User: The target is a DUF3168 domain-containing protein from Nitrobacteraceae.

Target sequence: MTAFEPSLELQKAIYDRLLASADLMALVSVDAVLDANGRPELMPCVNIGEGQTVYRRFNSTSHATLHVWVQESGLTASKQIVGAIVDALRVDAQIDGVLHLEHFTCHDLGVTQTRFMRDPHGSYSHGIVTLAGIMEPN

Starting nanobody, numbered sequentially along the chain: QVQLQESGGGLVQAGGSLRLSCAVSGITDGDYNMYWYRQAPGKQRELVAIILSDGKTNYADSAKGRFTISRDNTKNTVYLQMDNLKPEDTAVYYCNAVRDYKPYWGQGTQVTVSS

Structure prediction before any mutation:
Amino acid sequence: MTAFEPSLELQKAIYDRLLASADLMALVSVDAVLDANGRPELMPCVNIGEGQTVYRRFNSTSHATLHVWVQESGLTASKQIVGAIVDALRVDAQIDGVLHLEHFTCHDLGVTQTRFMRDPHGSYSHGIVTLAGIMEPN
Amino acid sequence: QVQLQESGGGLVQAGGSLRLSCAVSGITDGDYNMYWYRQAPGKQRELVAIILSDGKTNYADSAKGRFTISRDNTKNTVYLQMDNLKPEDTAVYYCNAVRDYKPYWGQGTQVTVSS
Repeated sequence: MTAFEPSLELQKAIYDRLLASADLMALVSVDAVLDANGRPELMPCVNIGEGQTVYRRFNSTSHATLHVWVQESGLTASKQIVGAIVDALRVDAQIDGVLHLEHFTCHDLGVTQTRFMRDPHGSYSHGIVTLAGIMEPN
Repeated sequence: QVQLQESGGGLVQAGGSLRLSCAVSGITDGDYNMYWYRQAPGKQRELVAIILSDGKTNYADSAKGRFTISRDNTKNTVYLQMDNLKPEDTAVYYCNAVRDYKPYWGQGTQVTVSS
């Protein structure tokens, strides 16, 4: 059996890239980069959230979402953290824009959107990072 | 099981040097990333340095130019060489290893820099 879900390998690659970033790890503890549901007890944090894979004939596009939660009254810290995430995941931090994974080669991995929201009661800021990569079977 | 043991902390005068060691047991193939963190009283824990399983290093701004992280896979030990120490470097220093998405922490070693 050789069927592998591309988004699992993408999640691993995202996690590894985030943990290799000194700028990000200065802002968010390693313990607070999670694959978890819900609002975590640790803040600031980065949760690897829901994603999807869109299949094509010979490859696929995997989408991932990262959630940044910060206890703050504004959006400053969440924006700083998201900036570090974008830098950690930028294509120019990859060799030729290609990431070699176990069962896939990922092309054009990149952040497609960032968004920032305030908690309605003013206690938290919420950053959302959306990214995608083309996943070609090896 | 995976265990991390820090050593090399102590009292040193400003401008001095210390070398911290983190001995890793339970992972013998070198396939882990290593982080040094520190925590001063009343402050949040902060990153100091990173060394990846392939030997690539990164540093927090506070450590650049003064601290050097290195690893010796034959001894399964990661080092933090700290030069030109300042009183603000006073903290408990922790090593942290990450393998297979799971972090492991040592108990910490105290570094005190007197002026």

Expert: All structures and effects on binding discussed here are computed predictions, not measurements.

User: What happens with Y to F at position 101, in the nanobody's CDR3?

Expert: Predicted affinity falls. Y101 rests against K12 and Y15 on a target helix, whereas the phenylalanine variant cannot be placed on the target with confidence. The only chemical difference is the hydroxyl, so a polar group on the ring may matter here. The starting design is kept.

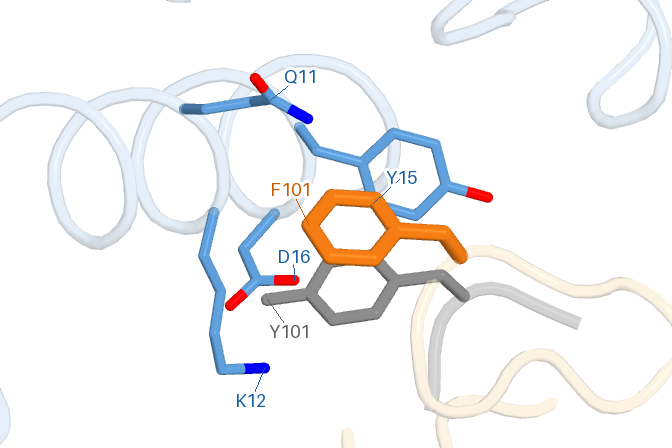
Y to F at position 101, with the old side chain in gray, the new one in orange, and target residues Q11, K12, Y15 and D16 in blue. The close-ups each come from a single predicted structure, whose polar contacts are dashed; the text counts only contacts that most of the models share.

User: What about N to D at position 58, in CDR2?

Expert: The modelled interface is essentially unchanged in quality. N58 donates a hydrogen bond to the backbone of target A20 and lies against target A22. Aspartate keeps the A22 contact but loses the bond, which suggests that this bond contributes little. The mutation is not carried forward.

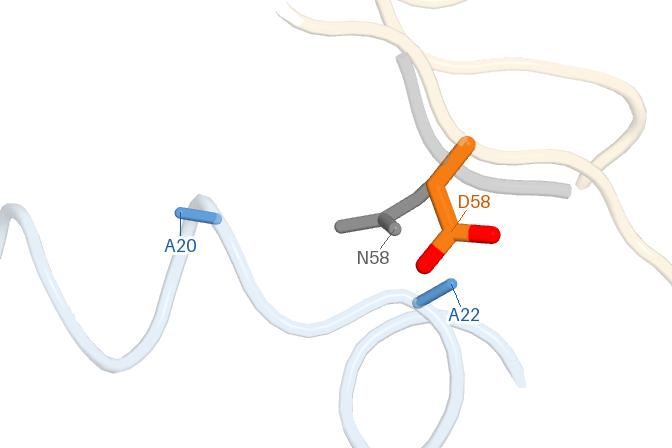
N to D at position 58, beside target A20 and A22.

User: And Y to R at position 35, in CDR1?

Expert: This is predicted to destabilize the complex, so Y35 stays. Its ring sits against target L19 and V30 while its hydroxyl bonds to the L19 backbone. With arginine, no reliable arrangement emerges. A flexible, charged side chain is probably a poor substitute for a ring on this hydrophobic patch.

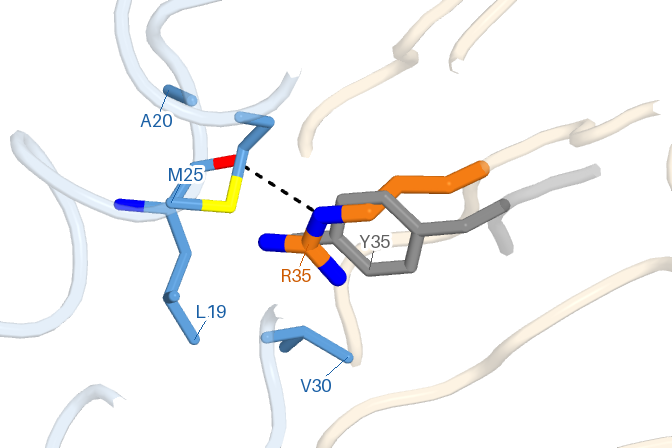
Y to R at position 35, with target L19, A20, M25 and V30.

User: How does P to A at position 103, in CDR3, fare?

Expert: Predicted affinity rises, and this becomes the best design so far. P103 only grazes target V30 and D31, while A103 settles against D31. The binder's V98 also gains a contact with target V30. Removing proline's ring may free the backbone enough for CDR3 to fit more closely.

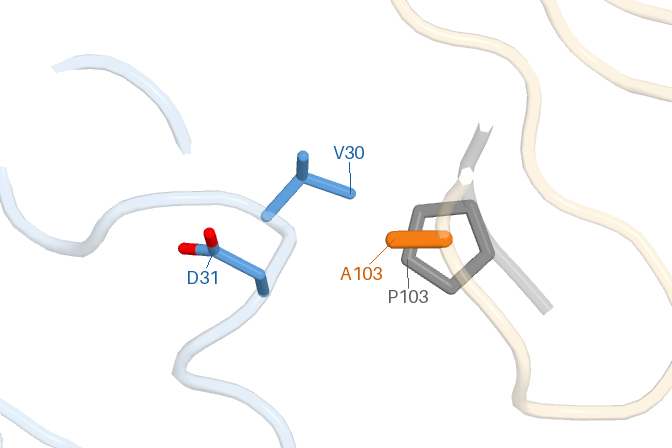
P to A at position 103, near target V30 and D31.

User: With A103 in place, what does Y to F at position 101 do?

Expert: The modelled interface deteriorates. Here Y101 leans on target Y15, and F101 touches target Q11 and D35 as well. Both added neighbours are polar, so a purely hydrophobic ring may gain little from them. Touching more residues need not mean a better fit, and tyrosine is retained.

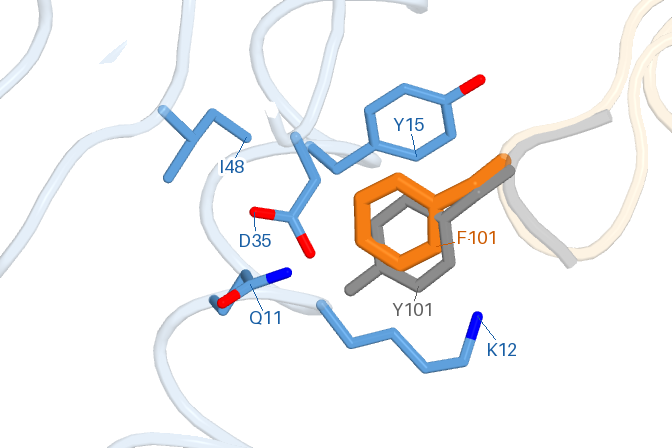
Y to F at position 101, among target Q11, K12, Y15, D35 and I48.

User: What follows from N to R at position 96, at the base of CDR3?

Expert: Predicted affinity falls sharply. N96 makes only glancing contact with target V30, and the arginine variant has no dependable docked structure. There may be too little room for a long, charged side chain where the nanobody meets this valine. The mutation is dropped.

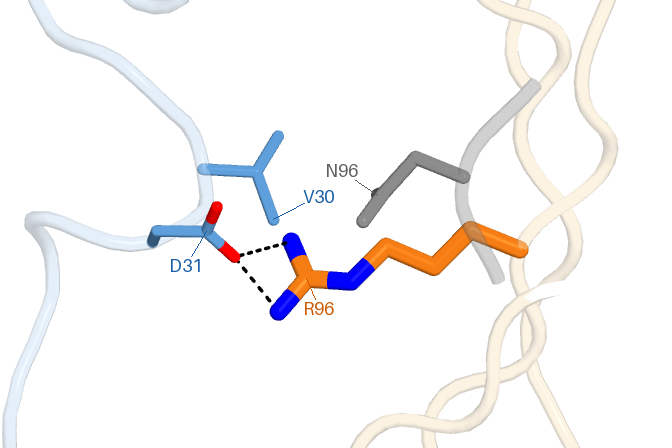
N to R at position 96, with target V30 and D31.

User: And the same exchange in CDR2, N to R at position 58?

Expert: It is predicted to stabilize the complex, so R58 joins A103 in the best design so far. The asparagine's hydrogen bond to the target A20 backbone disappears, and arginine merely brushes A20 and A22. These contacts do not explain the gain, although they agree with the aspartate variant in suggesting that the bond is dispensable.

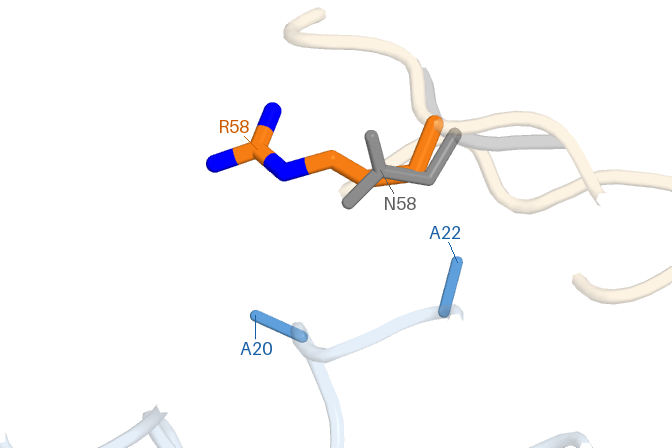
N to R at position 58, beside target A20 and A22.

User: How does Y to F at position 101 behave alongside both A103 and R58?

Expert: Predicted affinity falls again, and Y101 stays. As before, tyrosine contacts target Y15, while phenylalanine reaches Q11, Y15 and D35. The same outcome in three backgrounds strengthens the inference that this partly polar site prefers a ring bearing a polar group.

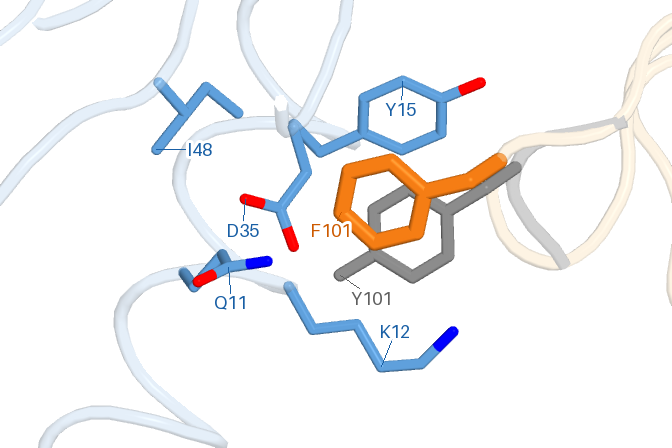
Y to F at position 101, shown with target Q11, K12, Y15, D35 and I48.

User: What about M to A at position 34, in CDR1?

Expert: The modelled interface improves, and A34 is carried forward with R58 and A103. Neither methionine nor alanine touches the target consistently, and the neighbouring Y35 even loses its packing against target L19 while keeping the hydrogen bond. Position 34 usually faces the nanobody's core, so a smaller residue might shift the binding surface indirectly, but the contacts leave the gain unexplained.

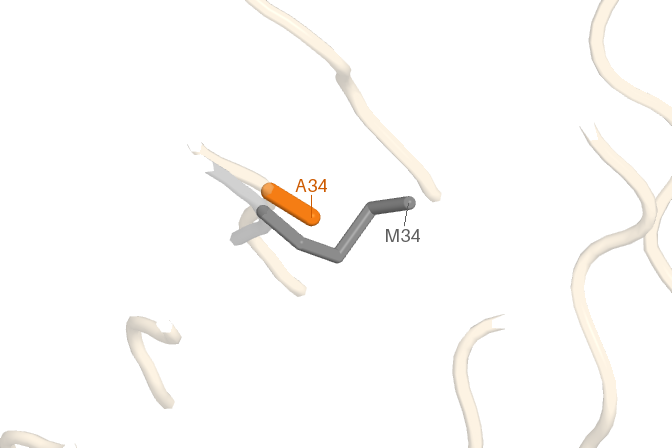
M to A at position 34, with no target residue near enough to be shown.

User: What does Y to F at position 59, in CDR2, do?

Expert: Predicted affinity holds about level. Either ring only skims target A22, so this hydroxyl seems to have little role at the interface. The best design so far keeps Y59.

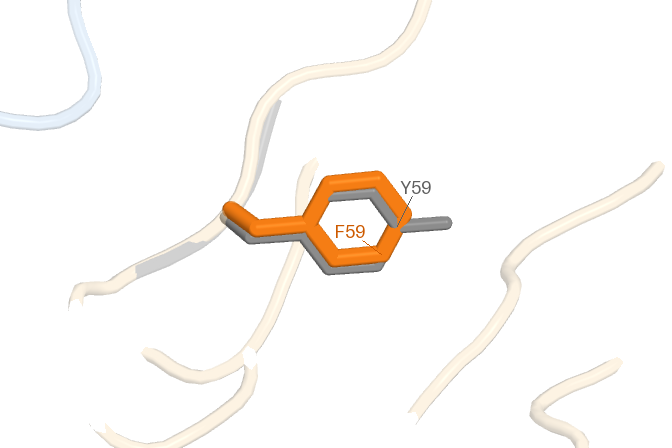
Y to F at position 59, with no target residue within drawing distance.

User: And I to W at position 50, also in CDR2?

Expert: This is predicted to destabilize the complex severely. I50 nestles against target A22 and M25, a compact hydrophobic match, and with tryptophan the binder finds no trustworthy position. The bulky indole probably cannot fit so close to the target helix. I50 is kept.

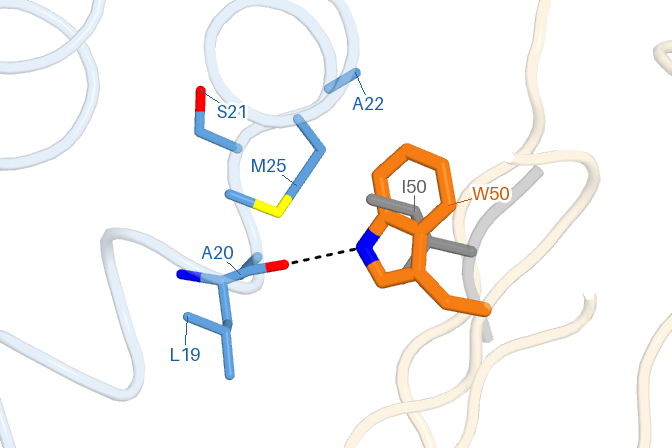
I to W at position 50, facing target L19, A20, S21, A22 and M25.

User: How about Y to W at position 35?

Expert: The modelled interface deteriorates badly, and the variant is set aside. Y35 bonds to the backbone of target L19 and presses on V30, whereas the tryptophan complex is too uncertain to assign contacts. Being aromatic appears insufficient: the larger ring may crowd the site, and its NH is unlikely to reach where the hydroxyl does.

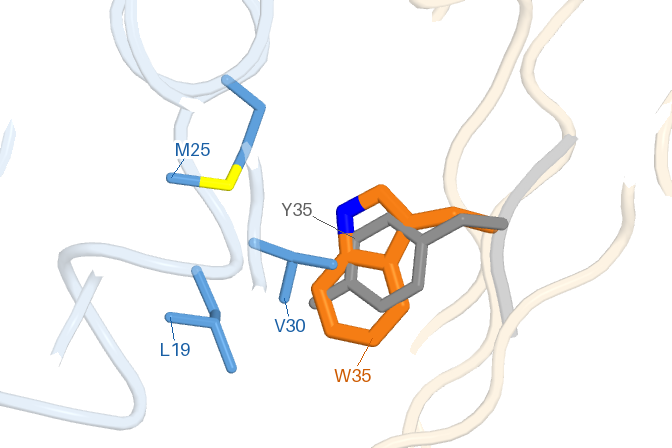
Y to W at position 35, with target L19, M25 and V30.

User: What happens with Y to W at position 101?

Expert: There is little change in predicted affinity. Tryptophan keeps tyrosine's contact with target Y15 and extends to Q11, D35 and I48, with no net benefit. This site apparently has room for a larger ring. The indole's polar NH or its extra surface may explain why it is tolerated when phenylalanine is not. Y101 remains.

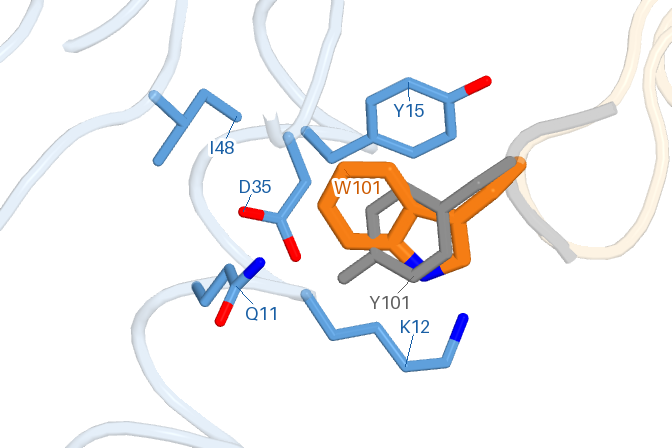
Y to W at position 101, among target Q11, K12, Y15, D35 and I48.

User: And I to D at position 50?

Expert: Predicted affinity falls steeply, so isoleucine stays. In place of its fit against target A22 and M25, there is no convincing bound arrangement. Aspartate would bury a charge against nonpolar side chains, which is usually costly. Together with the tryptophan variant, this suggests that both size and hydrophobicity matter here.

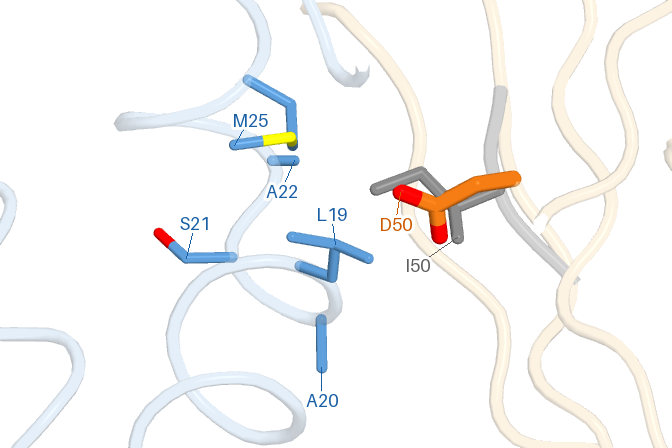
I to D at position 50, with the variant overlaid on the earlier design's pose near target L19, A20, S21, A22 and M25.

User: What does Y to Q at position 35 give?

Expert: It is predicted to destabilize the complex greatly. Glutamine loses the hydrogen bond to the target L19 backbone and scarcely reaches V30. Although it can donate hydrogen bonds, it lacks tyrosine's length and broad, flat face. Y35 is retained, and all three replacements point to a need for its particular pairing of ring and hydroxyl.

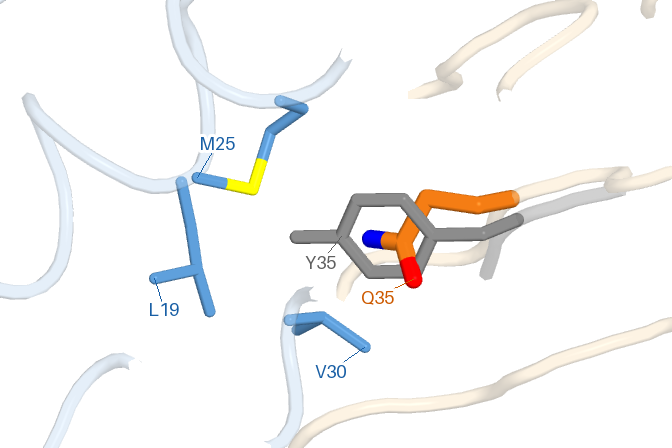
Y to Q at position 35, near target L19, M25 and V30.

User: How does L to V at position 52, in CDR2, turn out?

Expert: The modelled interface deteriorates, and L52 is kept. Both residues contact target A20, and in the variant the binder's Y101 even gains a hydrogen bond to target Q11 and a contact with D35. The contacts therefore do not account for the loss, though the shorter valine may cover A20 less well.

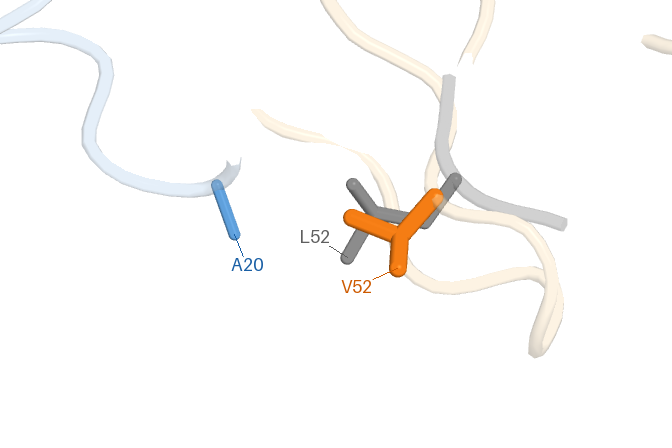
L to V at position 52, beside target A20.

User: What about N to V at position 96?

Expert: Predicted affinity rises, making this the best design so far. Like asparagine, valine only lightly touches target V30, and the binder's W105 loses a contact with that residue, so added packing is not the evident cause. A small, nonpolar side chain that favors beta strands may suit these surroundings, which would also fit the large loss with arginine.

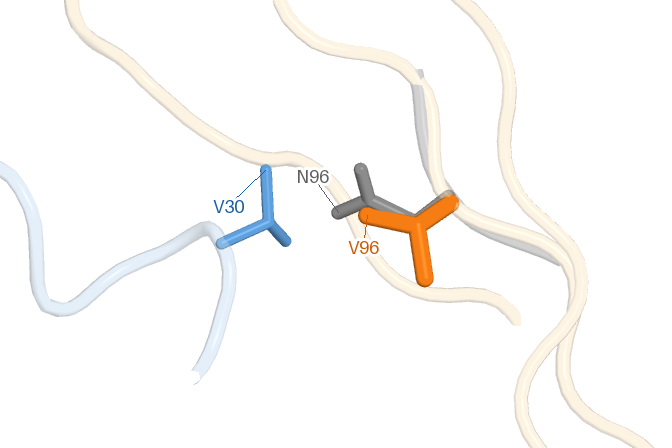
N to V at position 96, beside target V30.

User: Which design is best overall?

Expert: It combines M to A at position 34, N to R at position 58, N to V at position 96 and P to A at position 103. Its predicted affinity is far above that of the starting design, and its interface is modelled with confidence.

Final sequence: QVQLQESGGGLVQAGGSLRLSCAVSGITDGDYNAYWYRQAPGKQRELVAIILSDGKTRYADSAKGRFTISRDNTKNTVYLQMDNLKPEDTAVYYCVAVRDYKAYWGQGTQVTVSS

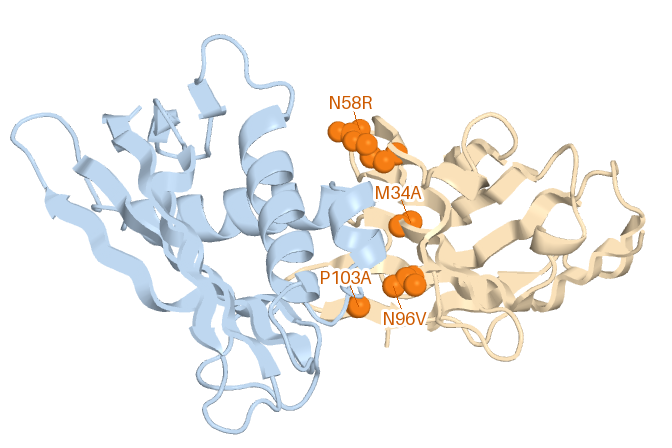
The whole final complex, with the target in pale blue, the binder in pale orange and the side chains that differ from the start as orange spheres.

User: What does this target want from a binder?

Expert: The predictions favor a close hydrophobic fit over target Y15, L19, A20, A22, M25 and V30, supported by hydrogen bonds to exposed backbone. On the binder, that means tyrosine at 35 to bond to L19 and cover V30, a medium hydrophobic residue like isoleucine at 50, and leucine over valine at 52. Position 101, against target Y15, does best with an aromatic ring carrying a polar group, either tyrosine or tryptophan.

Other binder residues also carry the modelled interface, though no variant tests them. Y37 bonds to the backbone of target M25 and V30, L47 covers A22, M25 and A26, V98 meets Y15, L19 and V30, and W105 bonds to D31.

Around that core, the predictions favor alanine at binder positions 34 and 103, arginine at 58 and valine at 96, although only A103 comes with clear new contacts. They disfavor arginine, tryptophan or glutamine at 35, bulk or negative charge at 50, arginine at 96 and phenylalanine at 101.